Our target was a DUF559 domain-containing protein from an unclassified member of the Planctomycetota, possibly just one domain of the full protein. The site was mostly loops, with some helix and a little strand, and it was rich in lysine and arginine. The binder was an antibody Fv.

The target sequence: MIKLLEQYLGSINESIYNKKRPRAEGTELITSVIQTFAKENQFGFEREVFLGLTRKTNDYKGLIDIIIIKPDGTRYAIEIDSSNKKWSLEKLIHAHNIGYVPVWIRWHTKIKIEIPKHINLINLIKGK

The starting design: VH: EVQLLESGGDLIQPGGSLRLSCAASGVTLSDYDMSWVRQAPGKGLEWVSIIDDDGDTYYADSVKGRFTISRDNSKNTLYLQMHSLRAEDTAVYYCARESDYFGMDVWGKGTTVTVSS VL: DIVMTQSPSFLSASVGDRVTITCRASQGNLYYVAWYQQKPGKAPKLLIQAVSTLQSGVPSRFSGSGSGTEFTLTISSLQPEDFATYYCQQNLYEPLTFGQGTKVEIK

Computed backbone of the complex, before any changes:
Amino acid sequence: MIKLLEQYLGSINESIYNKKRPRAEGTELITSVIQTFAKENQFGFEREVFLGLTRKTNDYKGLIDIIIIKPDGTRYAIEIDSSNKKWSLEKLIHAHNIGYVPVWIRWHTKIKIEIPKHINLINLIKGK
Amino acid sequence: EVQLLESGGDLIQPGGSLRLSCAASGVTLSDYDMSWVRQAPGKGLEWVSIIDDDGDTYYADSVKGRFTISRDNSKNTLYLQMHSLRAEDTAVYYCARESDYFGMDVWGKGTTVTVSS
Amino acid sequence: DIVMTQSPSFLSASVGDRVTITCRASQGNLYYVAWYQQKPGKAPKLLIQAVSTLQSGVPSRFSGSGSGTEFTLTISSLQPEDFATYYCQQNLYEPLTFGQGTKVEIK
């Protein structure tokens, strides 16, 4: 799943760095490619899914950006970030602990941190 | 050079209000998570509040409902609005930048809040 | 809340000594632990982030290590300018929490 998704995302790598495009539109472009990927491979696709983690400081529900479900029942939790978001990592760690395969799609700013080994990275950062 | 400078600390009575400011130079505050951290006299460091780069705000339980963090992007300034101040809020208040490396890599000089009758 | 407990709380040492400060967390999976140095009347200064990544401009005698629930800051050969208070911090899960501090003083 992850290698094929990387191939789909490779086709838009230059498009997400268009200087006339707001960063929010870059994230939506990535999301639309994942939706197409899921549709073409007959995977389940859900957006903004609560997996039971509430943020302690404000009681807000932690929503995973995208869930992919393969026909064999394997579930992927995907977060898309343009920077190193602590909350996204916390959500992905939680997802892993409850049986999801965590995936972090990073773009825009450099990754200057050690990523937890069980988190699958898709790196779209230009000049990586 | 990135610099943070806090102001607005004062001597105030319990139940009073203060607004702290943190002026930034050499950095665009909205690109980073920004925190307030306080230190009571002779005590350790205590995280107070954070505003993330999307503008969402979070608070320690000890200040929730009484303190409000905010950011004015046009002035490149972080604020901490404090209400219903208590003796235990007496501290030096620092603003700090959260790095993409998950560390507080830039700190201001601090501003002192004293809550005493 | 994740409690960070430092040991020792106070340490007396001589110039040239190897110093080790331990920080123990109340739960694991902390991946992002930072260490700060603070001198009297000054703001904290970041030394180490993400357990072991040395901040630019910090002398190589400082190092960080650890995993799970136990993390260490090591000063390989203590210098006169290293007498200060040191704090560990977990910097992932909210609320962000600091250890209580370790004061390093001249023997």

I number residues sequentially along each chain, rather than by an antibody scheme. Binder residues are labelled heavy or light, and all others belong to the target. Every structure and binding effect here came from computation, not measurement.

## Round 1: Light 32, 92 and 94

When light Tyr32 to Leu, light Leu92 to Gln and light Glu94 to Tyr were modelled together, they came out behind the working design, at this point the starting antibody. Light Tyr32 had rested against Leu89 and Ile113 and hydrogen-bonded to the Glu114 backbone, while light Leu92 lay against Lys86. Light Glu94 had a salt bridge to Arg55 and a hydrogen bond to Thr57. Tyrosine cannot supply that charge, but the variant could not be placed reliably, and I could not single out a cause.

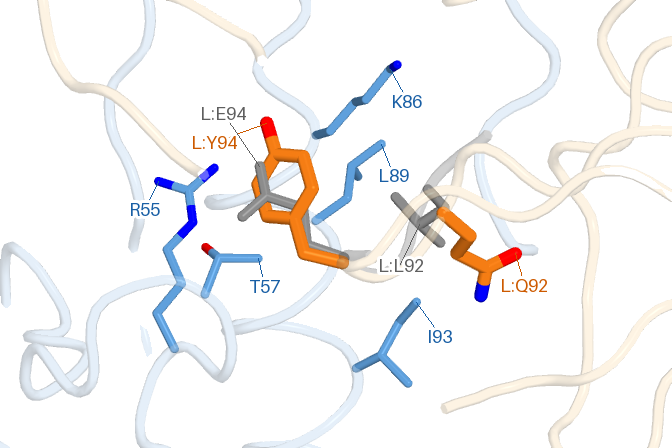
Light Glu94 to Tyr and Leu92 to Gln are overlaid on the earlier pose near Arg55, Thr57 and Lys86, with old side chains gray, new ones orange and target residues blue. Only one of the repeated predictions is pictured each time, with dashes for its possible hydrogen bonds; the text counts only contacts that most of the models share.

## Round 2: Heavy 31 and light 91

The predicted effect of heavy Asp31 to Trp with light Asn91 to Trp was a reduction in binding. Heavy Asp31 had no lasting contact, but light Asn91 had hydrogen-bonded to Lys86 through both backbone and side chain. A bulky indole may have fitted poorly there, although the uncertain pose and the second replacement left that open.

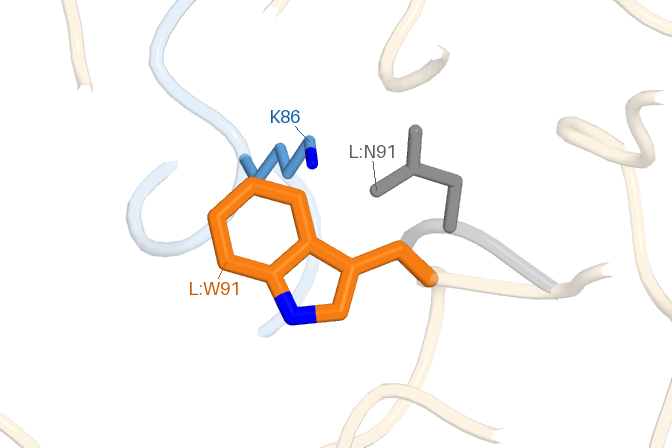
Light Asn91 to Trp is overlaid on the earlier pose beside Lys86.

## Round 3: Light 91

Consider light Asn91 to Gly on its own. Relative to the working design, the computed affinity was lowered, and no dependable binding geometry emerged. Glycine removes the amide that had bonded to Lys86 and makes the backbone more flexible, so I inferred that the asparagine helped hold CDR-L3 against this lysine.

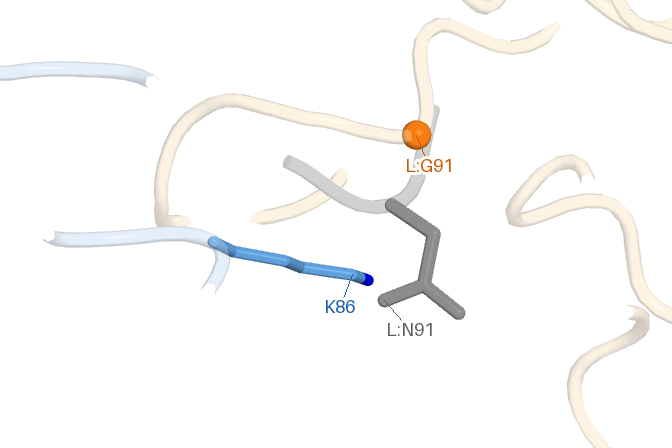
Light Asn91 to Gly is shown with Lys86.

## Round 4: Heavy 103, light 91 and 94

The predicted effect of heavy Gly103 to Glu, light Asn91 to Gly and light Glu94 to Leu was that binding got weaker. Heavy Gly103 had made no consistent contact. The light replacements removed polar partners for Lys86, Arg55 and Thr57, and the complex was poorly defined. Since light Gly91 had already fallen short alone, I learned little about the other two.

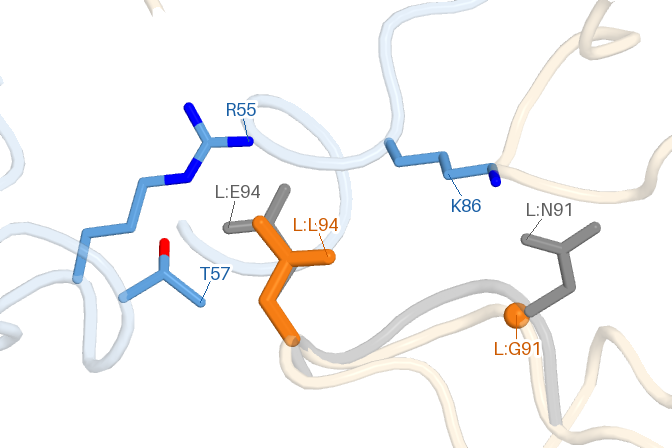
Light Glu94 to Leu and Asn91 to Gly are overlaid on the earlier pose near Arg55, Thr57 and Lys86.

## Round 5: Heavy 100 and 101, light 32

Introduced together, heavy Asp100 to Gly, heavy Tyr101 to Val and light Tyr32 to Ser compromised the predicted affinity. Heavy Asp100 had only grazed Asn84 and Ile113, but heavy Tyr101 had leaned on Lys112, and light Tyr32 on Leu89 and Ile113. All three side chains shrank, perhaps leaving too little surface against the target, though the model was too uncertain to show it.

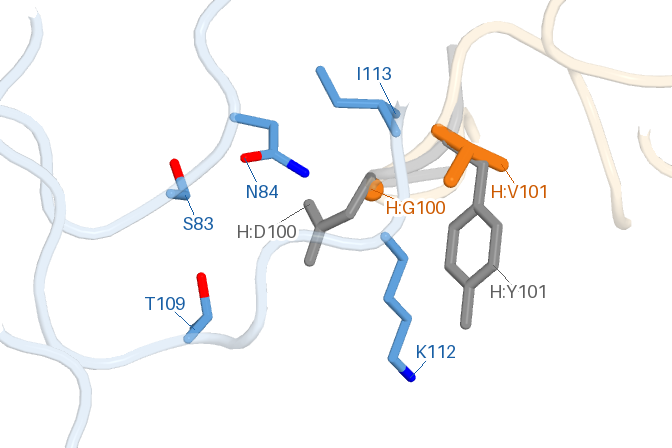
Heavy Asp100 to Gly and Tyr101 to Val are overlaid on the earlier pose near Asn84, Lys112 and Ile113.

## Round 6: Heavy 101 and light 31

The prediction for heavy Tyr101 to Val with light Tyr31 to Phe was that they weakened binding. Light Tyr31 had sat against Ile93 and Pro116, and phenylalanine keeps the ring, dropping only the hydroxyl. Valine, short and branched, may have reached Lys112 less easily. Without a trustworthy pose, either replacement could have been responsible.

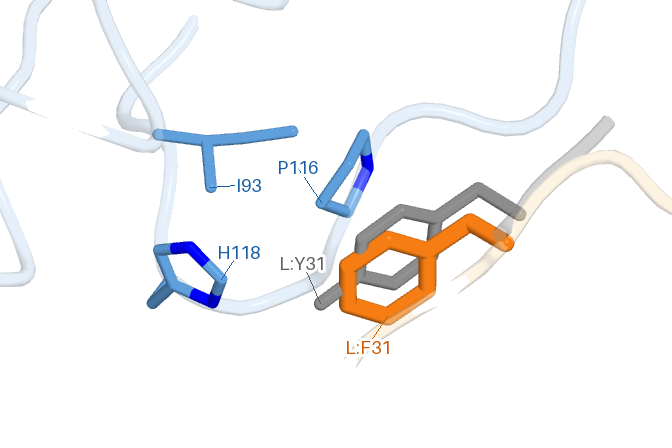
Light Tyr31 to Phe is shown with Ile93, Pro116 and His118.

## Round 7: Heavy 102 and light 32

When heavy Phe102 to Ile and light Tyr32 to His were modelled, the variant finished behind the working design, with its placement unresolved. Heavy Phe102 had nestled among Asn84, Lys86, Leu89 and Ile113, sharing the last two with light Tyr32. Isoleucine lacks the flat ring and histidine is more polar, so the pair may have covered this hydrophobic patch less well.

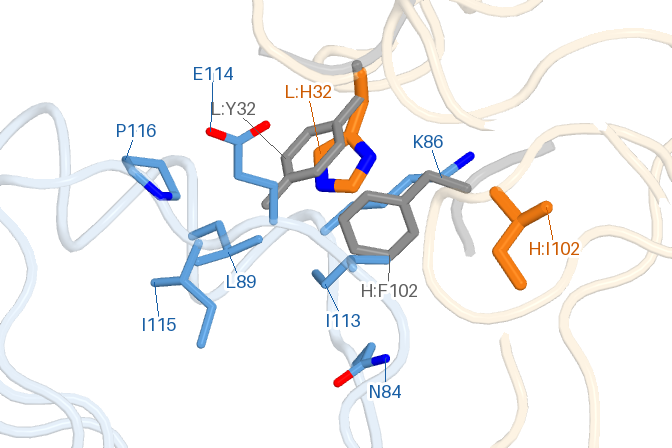
Heavy Phe102 to Ile and light Tyr32 to His are overlaid on the earlier pose near Lys86, Leu89, Ile113 and Glu114.

## Round 8: Heavy 54, light 91 and 94

For heavy Asp54 to Glu, light Asn91 to Thr and light Glu94 to Gly, the computed effect on binding was a reduction. Heavy Asp54 had formed a salt bridge with Lys85, and glutamate kept that charge on a longer arm. The light replacements shortened the partner of Lys86 and removed the acid facing Arg55. No clear pose emerged to separate these effects.

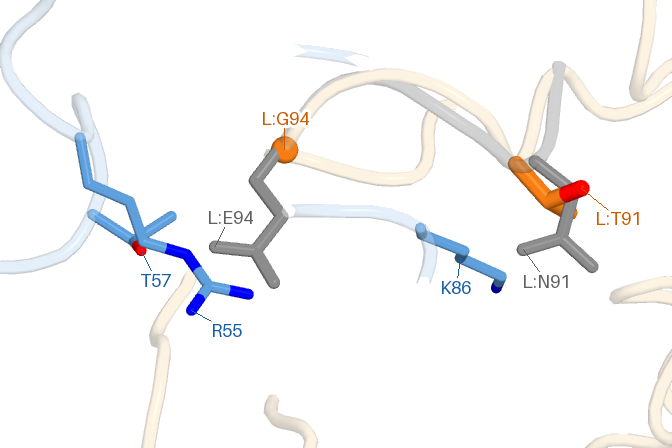
Light Glu94 to Gly and Asn91 to Thr are overlaid on the earlier pose near Arg55, Thr57 and Lys86.

## Round 9: Light 91

Now take light Asn91 to Glu. The predicted affinity was lowered, and the antibody found no convincing position. An acid beside Lys86 might seem a natural fit, but that lysine already had a salt bridge with heavy Glu98. I inferred that the size and hydrogen bonding of asparagine mattered more here than extra charge.

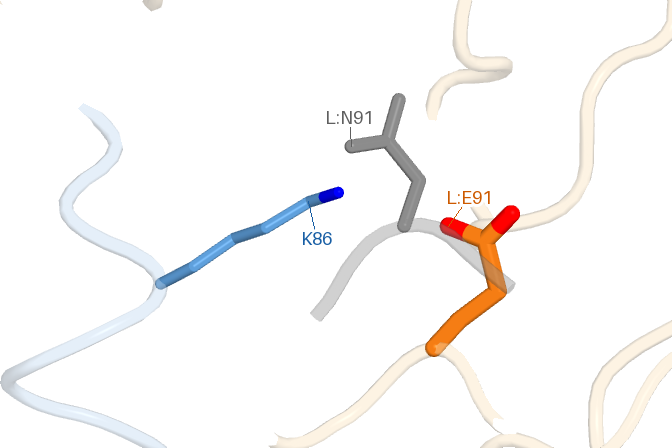
Light Asn91 to Glu is shown with Lys86.

## Round 10: Heavy 58 and 102, light 96

With heavy Tyr58 to Arg, heavy Phe102 to Tyr and light Leu96 to Phe, binding was predicted to get weaker. Heavy Tyr58 had lain against Arg55 and hydrogen-bonded to it, so arginine risked repulsion. The other replacements added a hydroxyl at the hydrophobic patch and bulk where light Leu96 had just brushed Lys86. These remained possibilities, because the pose was unreliable.

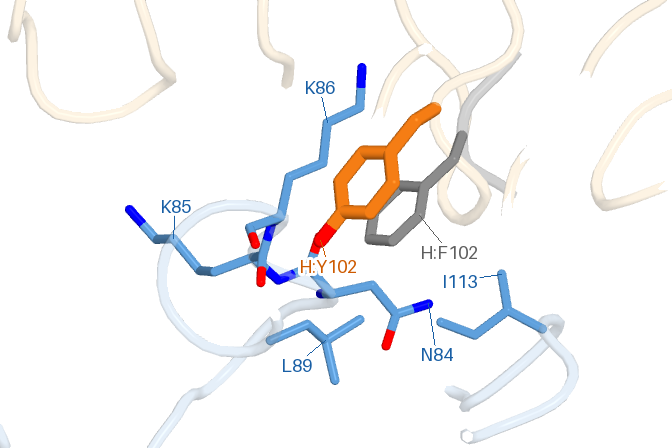
Heavy Phe102 to Tyr is overlaid on the earlier pose near Asn84, Lys86, Leu89 and Ile113.

## Round 11: Light 94

Introduced alone, light Glu94 to Asp gave a greatly improved predicted affinity, and this became the working design. The aspartate kept the salt bridge to Arg55 and the hydrogen bond to Thr57. It added hydrogen bonds to the backbones of Lys56 and Thr57, while its own backbone bonded to Glu90.

Nearby, heavy Tyr59 gained a backbone-to-backbone hydrogen bond with Thr57, and light Tyr93 settled against Ile93. My reading was that, in this pose, the shorter acid let the target loop sit closer to both chains.

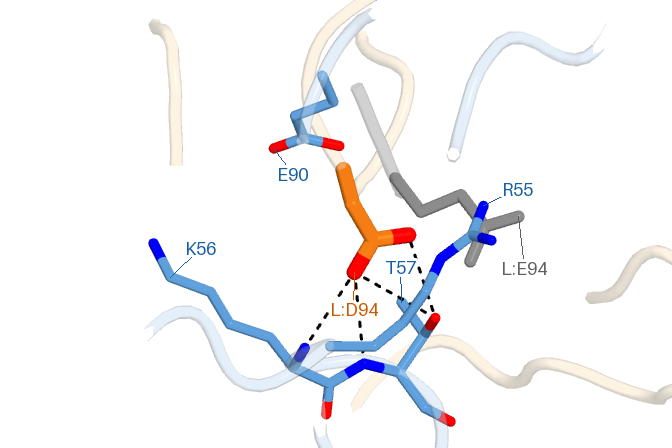
Light Glu94 to Asp is shown with Arg55, Lys56, Thr57 and Glu90.

## Round 12: Heavy 57 and 58

Together, heavy Thr57 to Asp and heavy Tyr58 to Gln were predicted to weaken binding. Heavy Thr57 had bonded through its backbone to Asn58, which the aspartate scarcely reached. The glutamine kept contact and a hydrogen bond with Arg55, and traded the tyrosine's contact with Asn58 for contact and a hydrogen bond with Thr57. However, heavy Tyr59 lost its backbone bond to Thr57, and light Asp94 lost its salt bridge to Arg55, which may have outweighed the gain.

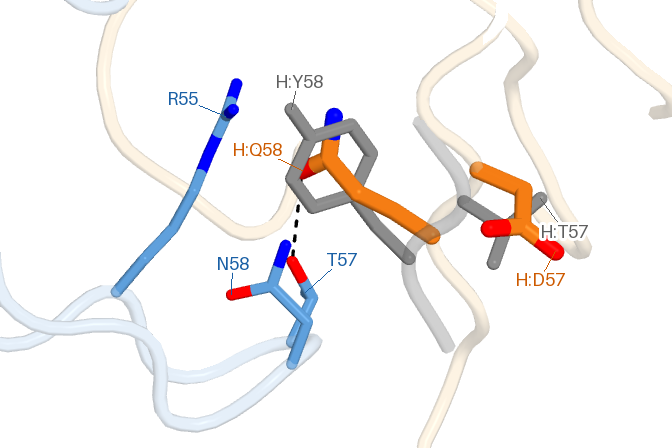
Heavy Tyr58 to Gln and Thr57 to Asp are shown with Arg55, Thr57 and Asn58.

## Round 13: Heavy 57, 58 and 101

When heavy Thr57 to Asp and heavy Tyr58 to Gln were modelled with heavy Tyr101 to Gln, they came out ahead of the working design, and all three were carried forward. This time heavy Asp57 kept the backbone bond to Asn58, and heavy Tyr59 kept its bond to Thr57. Heavy Gln58 lay against Arg55, Thr57 and Asn58, hydrogen-bonding to Thr57, although light Asp94 again lost its salt bridge.

Only heavy Gln101 distinguished this variant from the previous one, so it made the difference in this background. Yet it touched Lys112 and Ile113 just as the tyrosine had, and its own contacts did not explain the gain.

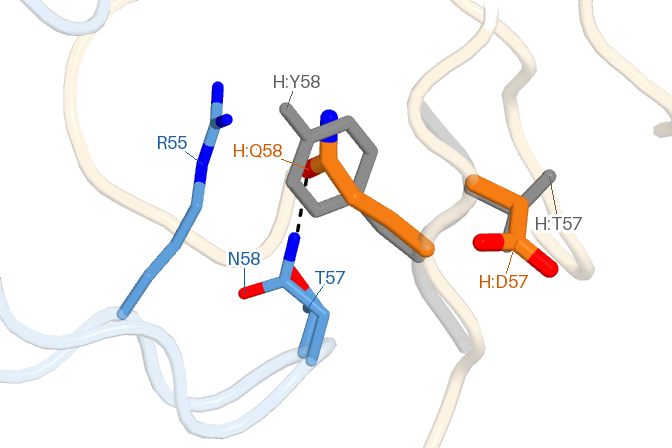
Heavy Tyr58 to Gln and Thr57 to Asp are shown in this variant with Arg55, Thr57 and Asn58.

## Round 14: Light 91 and 92

The predicted effect of light Asn91 to Ser with light Leu92 to Phe was a large reduction in binding, and the pose became uncertain. In the working design, both original residues only skimmed Lys86, with the leucine also close to Leu89, Glu90 and Ile93. Such faint contacts did not explain the size of the loss. The pair may have disturbed the shape of CDR-L3.

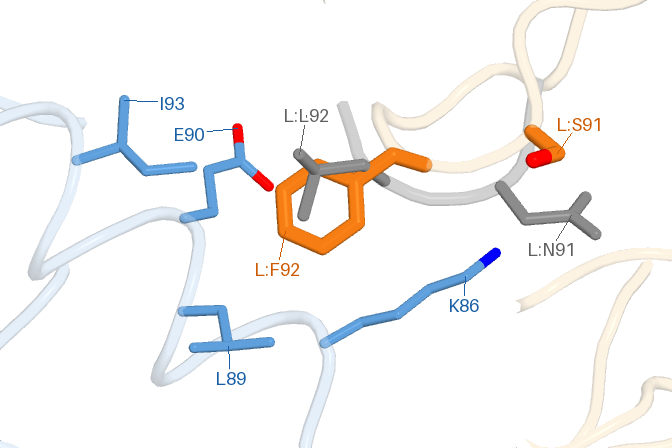
Light Leu92 to Phe and Asn91 to Ser are shown with Lys86, Leu89, Glu90 and Ile93.

## Round 15: Light 32 and 94

Consider light Tyr32 to Leu together with light Asp94 to Glu. The computed affinity was raised, and both were carried into the working design. Locally, much was given up. The tyrosine had covered Leu89, Ile113 and Pro116 and bonded to the Glu114 backbone, whereas leucine only grazed Lys86 and Ile113. The restored glutamate regained the Arg55 salt bridge, but lost the aspartate's hydrogen bonds and sat near the like-charged Glu90.

The pose also shifted. Heavy Asp52 gained a salt bridge to Lys85, and heavy Asp53 gained one to Arg23 and a hydrogen bond to Ser83. Meanwhile heavy Glu98 lost its salt bridge to Lys86, heavy Trp47 left Thr57, and heavy Gln58 left Asn58. I inferred that the new CDR-H2 interactions paid for these losses, but could credit neither replacement alone.

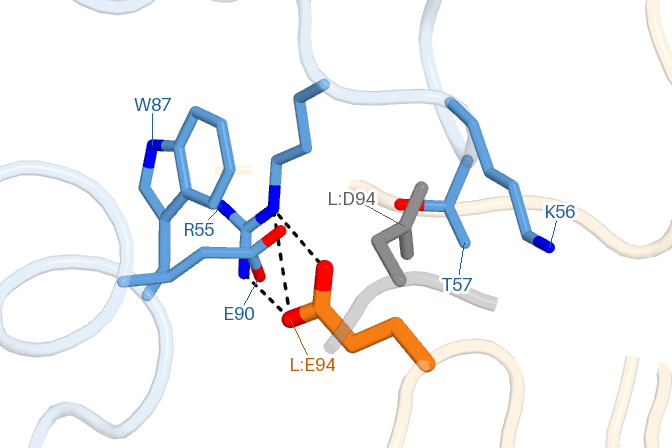
Light Asp94 to Glu is shown with Arg55, Lys56, Thr57, Trp87 and Glu90.

## Round 16: Light 55

The predicted effect of light Gln55 to Glu was that binding got much weaker, with no reliable pose. This CDR-L2 glutamine had no persistent contact with the target, so the contacts offered no explanation. The added charge may have acted indirectly, within the antibody.

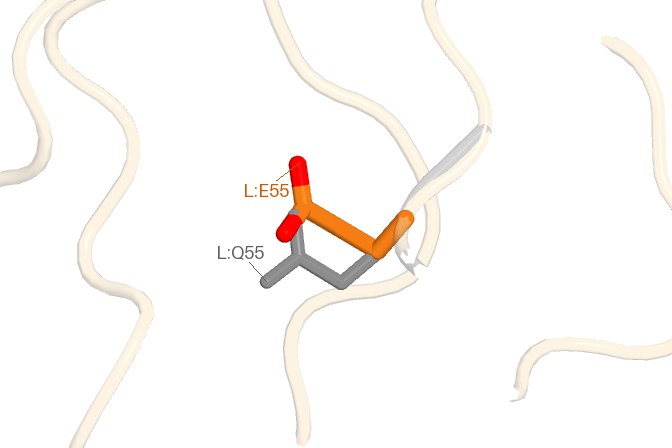
Light Gln55 to Glu is overlaid on the earlier pose, with no target residue close enough to draw.

## What the target asked for

The best design came from round 15, with a confidently modelled interface and predicted binding far better than at the start. It carried heavy Thr57 to Asp, Tyr58 to Gln and Tyr101 to Gln, plus light Tyr32 to Leu.

Its sequence: VH: EVQLLESGGDLIQPGGSLRLSCAASGVTLSDYDMSWVRQAPGKGLEWVSIIDDDGDDQYADSVKGRFTISRDNSKNTLYLQMHSLRAEDTAVYYCARESDQFGMDVWGKGTTVTVSS VL: DIVMTQSPSFLSASVGDRVTITCRASQGNLYLVAWYQQKPGKAPKLLIQAVSTLQSGVPSRFSGSGSGTEFTLTISSLQPEDFATYYCQQNLYEPLTFGQGTKVEIK

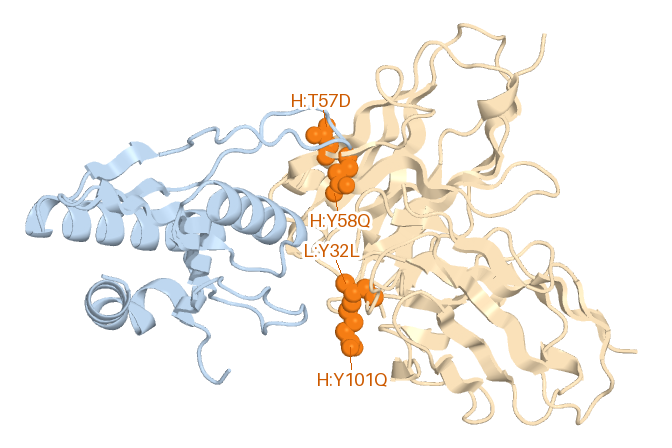
The whole final complex shows the target in pale blue and the binder in pale orange, with side chains that differ from the start as orange spheres.

The predictions favored acids facing the target's basic residues. Heavy Asp52, Asp53 and Asp54 gathered around Lys85, heavy Asp53 also reached Arg23, and light Asp1 paired with Lys56. Light 94 suited an acid near Arg55, with the preferred length apparently depending on the pose.

The loop from Arg55 to Asp59 called for polar partners: backbone hydrogen bonds from heavy Asp57 and Tyr59, an amide at heavy Gln58, and a salt bridge from heavy Lys64 to Asp59. Around Lys86, the models favored the small amide of light Asn91, hydrogen-bonded again in the final complex, and the ring of heavy Phe102, which also lay against Asn84 and Ile113. Light Tyr31 held the Glu114 backbone, while light 32 and heavy 101 could do without rings in the right combination.

The clearest things to avoid were glycine or glutamate at light 91 and glutamate at light 55, each predicted to weaken binding on its own. Other replacements of light Asn91, replacements of heavy Phe102 and neutral residues at light 94 were disfavored too, but only ever in combination. Above all, the predictions favored acids with a well-placed partner, rather than negative charge for its own sake.